The site on this Vibrio response regulator transcription factor posed a mixed chemical problem. Its helices exposed leucine, methionine and aromatic side chains, interspersed with charged groups and polar loops, so a binder had to cover greasy surface without leaving polar atoms buried and unpaired.

Target sequence: MDEIAVVLIGYDYINDQLYNHLLSAMTLNLNLVIYNVPLDLCTEEIAPWVCLKGILYEDAPVEHLIRCVESVANGNLWLPRELMASMLNQLKPYALSSQHGLEELTKREKQILDRLVCGRSNLQIANELFVAESTVKTHIYKLYKKINVNCRREAIRFVRQHGDVEVQL

Starting minibinder, 75 residues: GLSEEEKKKLEKRVKKFMKEILRFGKKEYKEEADEEDKDYVDEFFDEKIERVDKIPLSDEEIKRFGQPLDFALNN

Co-folded model of the target and the binder:
Amino acid sequence: MDEIAVVLIGYDYINDQLYNHLLSAMTLNLNLVIYNVPLDLCTEEIAPWVCLKGILYEDAPVEHLIRCVESVANGNLWLPRELMASMLNQLKPYALSSQHGLEELTKREKQILDRLVCGRSNLQIANELFVAESTVKTHIYKLYKKINVNCRREAIRFVRQHGDVEVQL
Amino acid sequence: GLSEEEKKKLEKRVKKFMKEILRFGKKEYKEEADEEDKDYVDEFFDEKIERVDKIPLSDEEIKRFGQPLDFALNN
């Protein structure tokens, strides 16, 4: 395994010259940790950046700095949760989109989706449709794949978005 | 601009970074999901992570994720 370079830069020392050096190094296996970051920094404006591996706020104890450097040196991220969430949202169009578009649901899958939207549990759906709960789980797995969702909350959002689009057309 | 070799190296780093962010997303969504859905969350994210290396990225998209951006700086 190649040695991982970890570079510590104080937030107050970031300037145009350092930015230009970082730009020239973007193909290197360089892992940047920025420390002494103001608590009020707006992380939603930070786009994904492959070199940025760690952020430590101005109030971080020195023990966290040591753990951060060790973790980043081992190939991990030390980023605020809200920044990670922002990065995930920016990746959605590339990494979470459907591979081949949305598939049409079967009659049974539509019945199950309707009941999910109404708040029914898998067991309640099974009882209402006169099938085993394991059968409901299999249908849910198939319908989730067909509409590219991973959970009930997203399935409900899917129904709201497509209903809203139909009404507005 | 970047040579073809530099673009390939950067693309590999970008895709590795995408996988790291998707693993964060898997953990986040699984923590929020109902118990009935946790296996579906795993299945969904594992499939997307497995396909990352096949995602077609344009040169502009590779540069977007690979260039240092305006972290705390005004351009």

All structures, and all verdicts on whether a swap strengthened, weakened or maintained binding, came from computation rather than measurement.

## Variant 1: position 48

Swapping K to V at position 48, in binder helix 2, was predicted to diminish binding sharply. The lysine had lain against target L96 and hydrogen-bonded to N148 and the S97 backbone. Valine reached only target A95, and the binder shifted. A short, nonpolar side chain probably could not replace that combination of reach and polar tip.

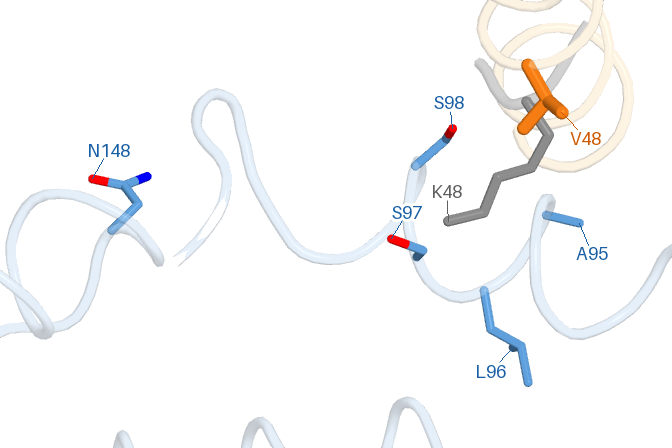
K to V at position 48 near target A95, L96, S97, S98 and N148, with the old side chain gray, the new one orange and target residues blue. Here and below, any dashes link polar atoms that lie close in one sampled model; a bond that most other predictions lack is treated as absent in the text.

## Variant 2: position 69

With L to E at position 69, in helix 4, the design ranked worse. Leucine had only grazed target Y19, A47 and W49, and glutamate found no lasting partner. A charge may have been unwelcome beside that largely nonpolar patch, though such faint contacts explained little.

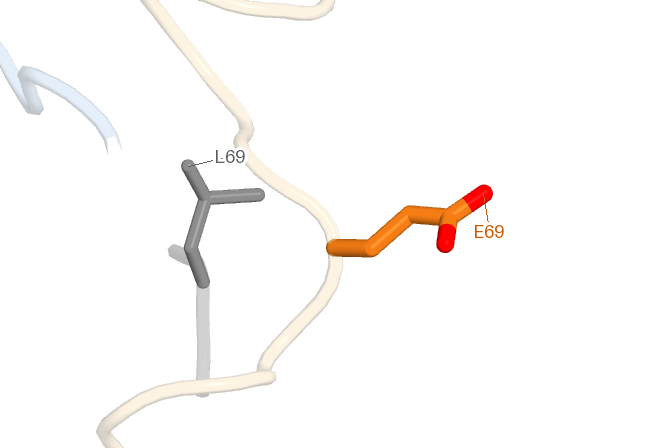
L to E at position 69, with the old binder overlaid on the new pose and no target residue near enough to draw.

## Variant 3: position 24

Computed binding went down steeply with F to H at position 24, in helix 1. Phenylalanine had covered target R81, M84 and A85, whereas histidine kept only M84. The smaller, more polar ring seemed a poor match for this surface.

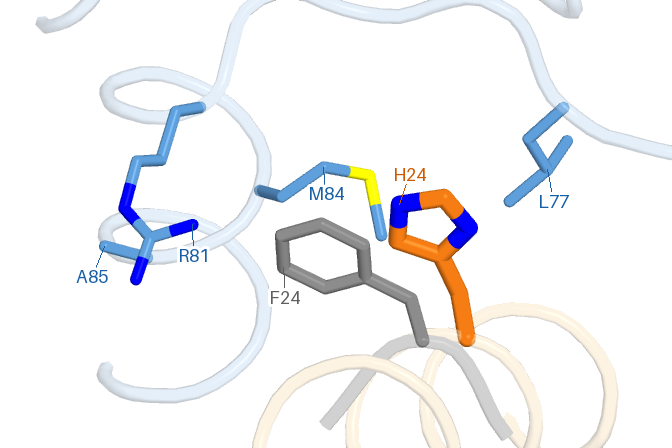
F to H at position 24 beside target L77, R81, M84 and A85.

## Variant 4: position 37

The swap of D to E at position 37, in helix 2, was expected to hurt. Glutamate retained the hydrogen bonds to target Y144 and the R152 backbone, still touched C151, and added packing against R152. However, neighboring binder E36 lost target N122, suggesting that the extra methylene disturbed the local fit.

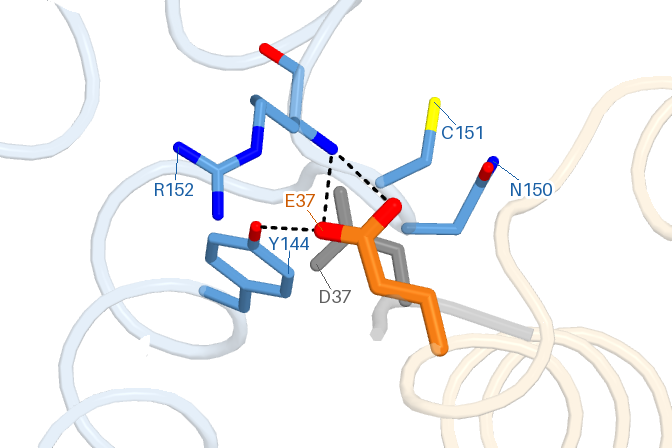
D to E at position 37 among target Y144, N150, C151 and R152.

## Variant 5: position 71

Changing F to H at position 71, in helix 4, was predicted to boost binding. Phenylalanine had rested on target L41 and I46, while histidine met Y19 instead. Farther away, binder R13 gained a hydrogen bond to the target V50 backbone, while binder F17 lost target P48 and V50. The benefit may have come from this wider rearrangement. The variant became the best design so far, and H71 was carried forward.

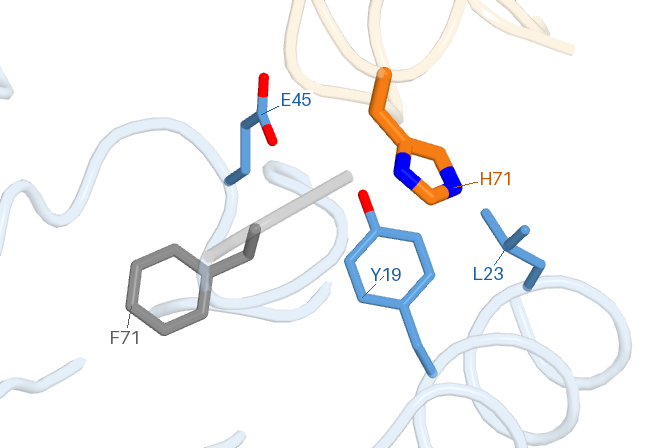
F to H at position 71 near target Y19, L23 and E45, with the old binder overlaid on the new pose.

## Variant 6: position 64

R to H at position 64, in helix 3, ranked worse than the best design so far. By this stage the arginine only brushed target Y94, and histidine made no stable contact. So small a difference left the drop unexplained.

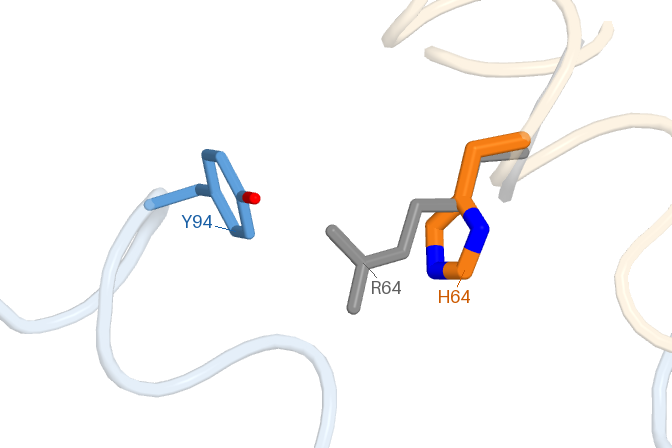
R to H at position 64 near target Y94.

## Variant 7: position 25

The variant with G to S at position 25, in helix 1, was predicted to bind much worse. Glycine had scarcely met target L88, but serine pressed against it, and binder R13 lost hydrogen bonds to the backbone of target L28 and V50. Even a small polar side chain may have crowded the leucine and altered how the helix sat.

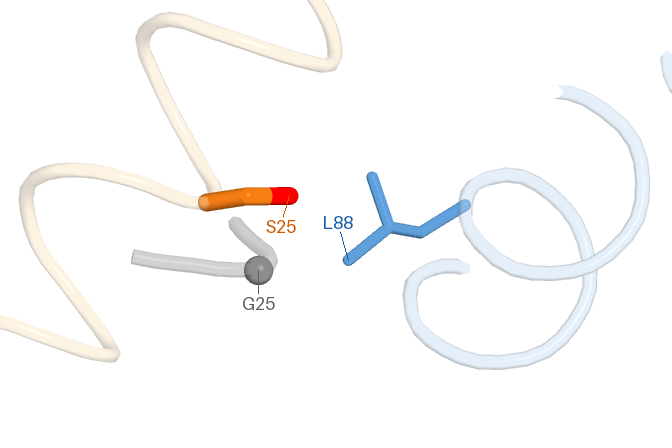
G to S at position 25 beside target L88.

## Variant 8: position 57

L to F at position 57, in the loop before helix 3, sent computed binding down. Leucine's light touch on target Y94 disappeared, and the ring found no steady replacement. Contacts were gained elsewhere, so the cause remained unclear.

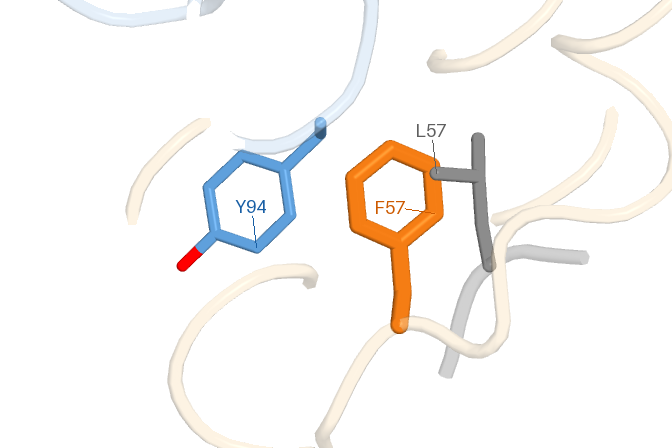
L to F at position 57 near target Y94.

## Variant 9: position 64

Swapping R to Y at position 64 was expected to hurt binding. Where arginine had skimmed target Y94, tyrosine lay against A47 and P48 and hydrogen-bonded to Q90. Meanwhile binder R13 lost its bond to the target V50 backbone, which may have offset the local gains. Neither ring tried here matched the flexible, charged arginine.

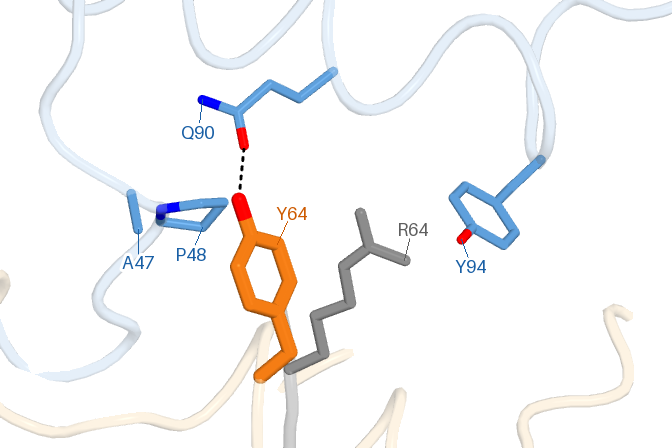
R to Y at position 64 among target A47, P48, Q90 and Y94.

## Variant 10: position 55

Computed binding was essentially unchanged by I to M at position 55, in the loop after helix 2. Isoleucine had contacted target A95, while methionine only grazed Y94. New hydrogen bonds from binder R51 to the backbone of target A95 and S97 perhaps compensated. The swap was not kept.

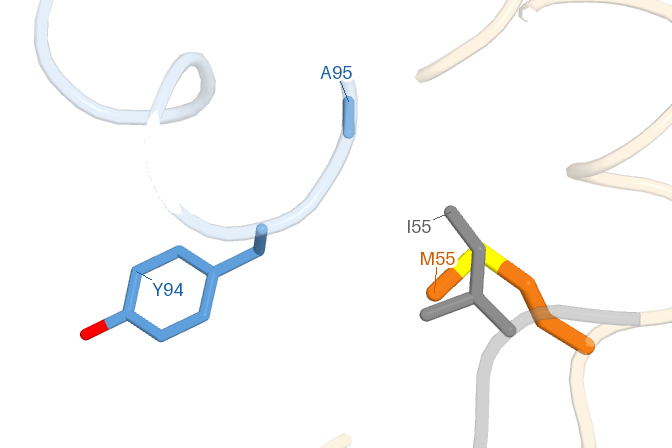
I to M at position 55 beside target Y94 and A95.

## Variant 11: position 22

With L to N at position 22, in helix 1, the design ranked far worse. Leucine had nestled against target A95 and L96. Asparagine hardly reached L88, and the binder moved on the target. A polar amide was probably a poor substitute at this hydrophobic contact.

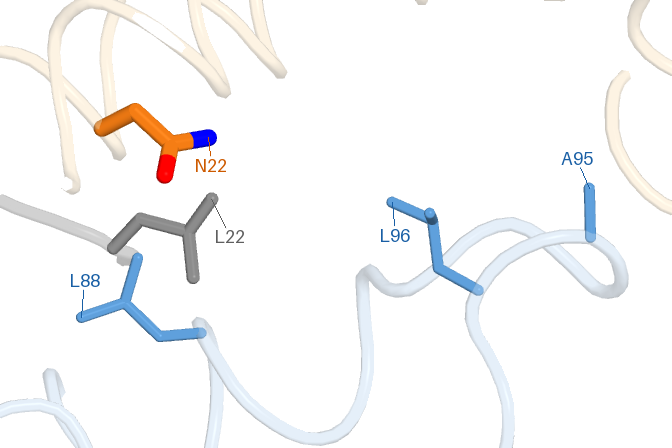
L to N at position 22 near target L88, A95 and L96.

## Variant 12: position 44

F to S at position 44, in helix 2, was predicted to diminish binding greatly. The ring had spanned target L96, N148, V149 and N150. Serine offered a hydrogen bond to N150, apparently too little to repay the lost packing.

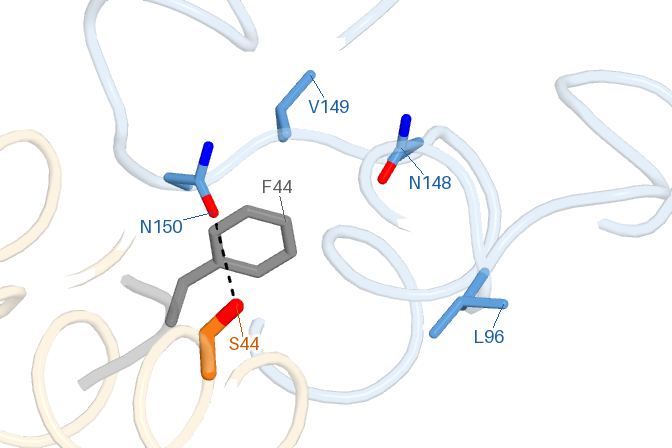
F to S at position 44 among target L96, N148, V149 and N150.

## Variant 13: position 55

Computed binding fell heavily after I to Y at position 55. Tyrosine gave up target A95 without settling elsewhere, the binder shifted, and binder L22 also lost that alanine. Since methionine had been tolerated without the A95 contact, the bulky, rigid ring was the likelier problem.

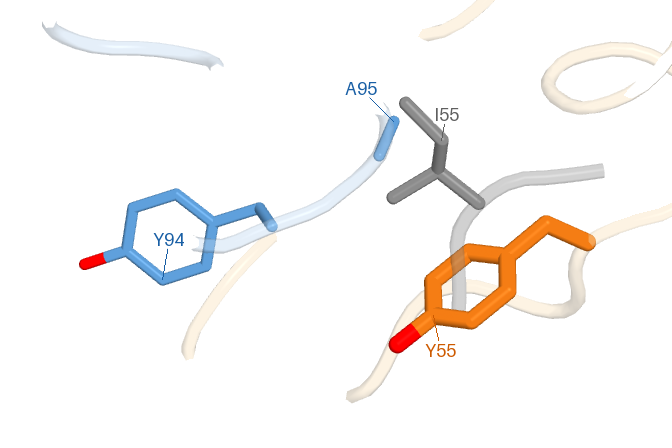
I to Y at position 55 beside target Y94 and A95.

## Variant 14: position 65

The variant with F to L at position 65, in helix 3, was predicted to bind better. Leucine contacted target L91 and Y94, just as phenylalanine had. Binder F17, M18 and L57 gained contacts with target V50, A95 and Y94, respectively, although binder I55 and Q67 lost packing. The smaller hydrophobe may have let its neighbors settle closer. This became the best design so far, carrying both L65 and H71.

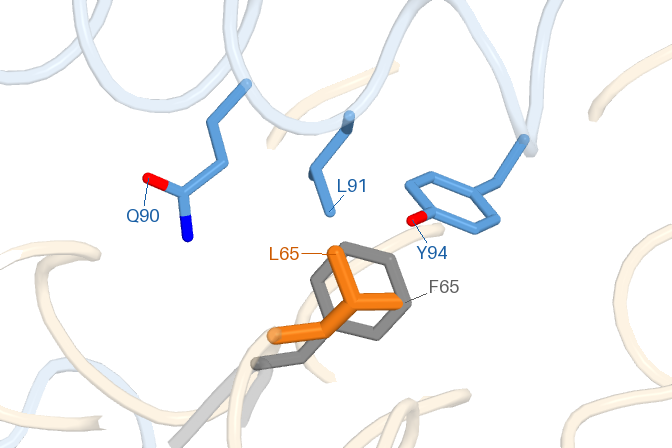
F to L at position 65 near target Q90, L91 and Y94.

## Variant 15: position 24

F to L at position 24 ranked far worse than the best design so far. Leucine kept target M84 but traded R81 and A85 for L77 and L79. Together with the histidine result, this suggested that the site needed a ring both large and nonpolar.

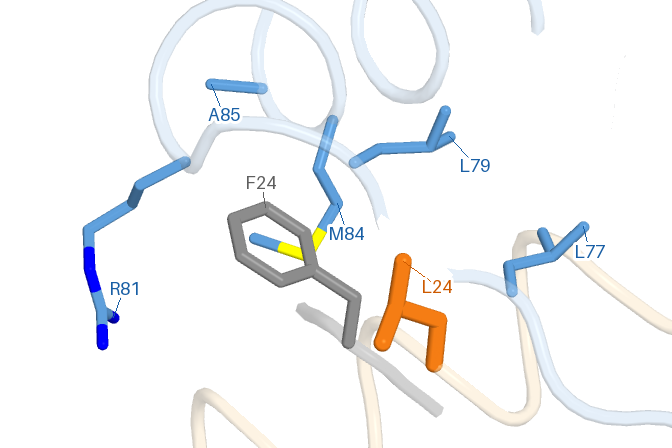
F to L at position 24 among target L77, L79, R81, M84 and A85.

## Variant 16: position 69

Changing L to G at position 69 lowered computed binding. The residue's backbone hydrogen bond moved from target Q90 to Y19, and binder G66 and Q67 lost backbone bonds to target V50 and Q90, respectively. Glycine may have loosened this segment. Because glutamate had also ranked worse, leucine's nonpolar bulk perhaps helped position helix 4.

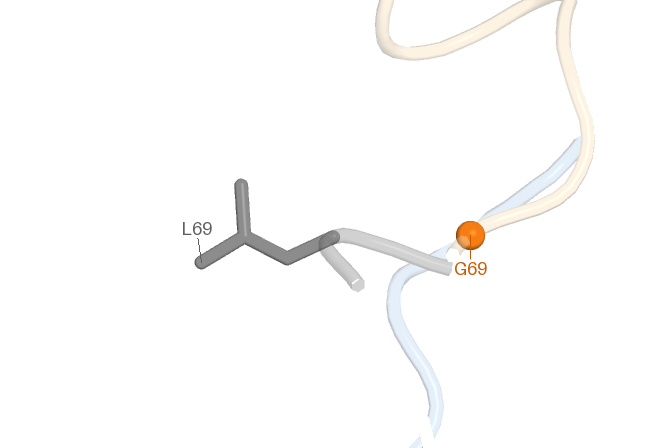
L to G at position 69, with the old binder overlaid on the new pose and no target residue within drawing range.

## The resulting design

The best design overall was variant 14, combining F to H at position 71 with F to L at position 65. It ranked far better than the start, and its interface was predicted with confidence.

Final sequence: GLSEEEKKKLEKRVKKFMKEILRFGKKEYKEEADEEDKDYVDEFFDEKIERVDKIPLSDEEIKRLGQPLDHALNN

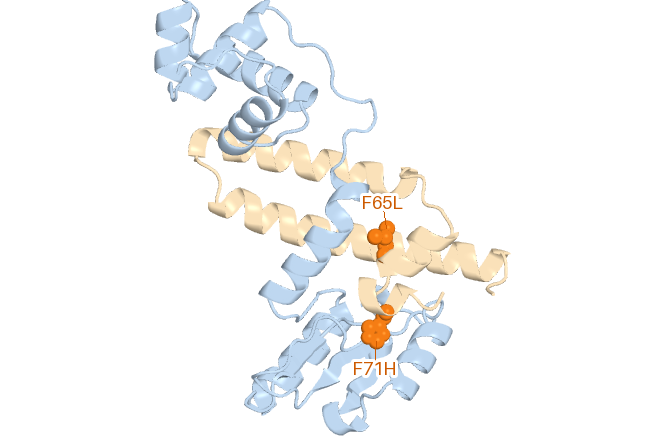
The final complex, with the target pale blue, the binder pale orange and the changed side chains, L65 and H71, as orange spheres.

## What the predictions favored

The predictions favored a hydrophobic face on binder helix 1, with phenylalanine at 24 over target R81, M84 and A85, leucine at 22 against target A95 and L96, and glycine at 25 leaving room for target L88. On helix 2, they favored a broad ring at 44, lysine's long, hydrogen-bonding side chain at 48, and the shorter acid at 37. Binder R13, F17, I21 and Y40, along with salt bridges from E20, E28 and E36, also lined the modelled interface but were never varied.

Toward the binder's C terminus, leucine at 65 and histidine at 71 were preferred over phenylalanine, with arginine retained at 64 and leucine at 57 and 69. Position 55 accepted isoleucine or methionine. The predictions argued against polar replacements at the hydrophobic positions 22, 24 and 44, added bulk at 25, and aromatic rings at 55, 57 or 64.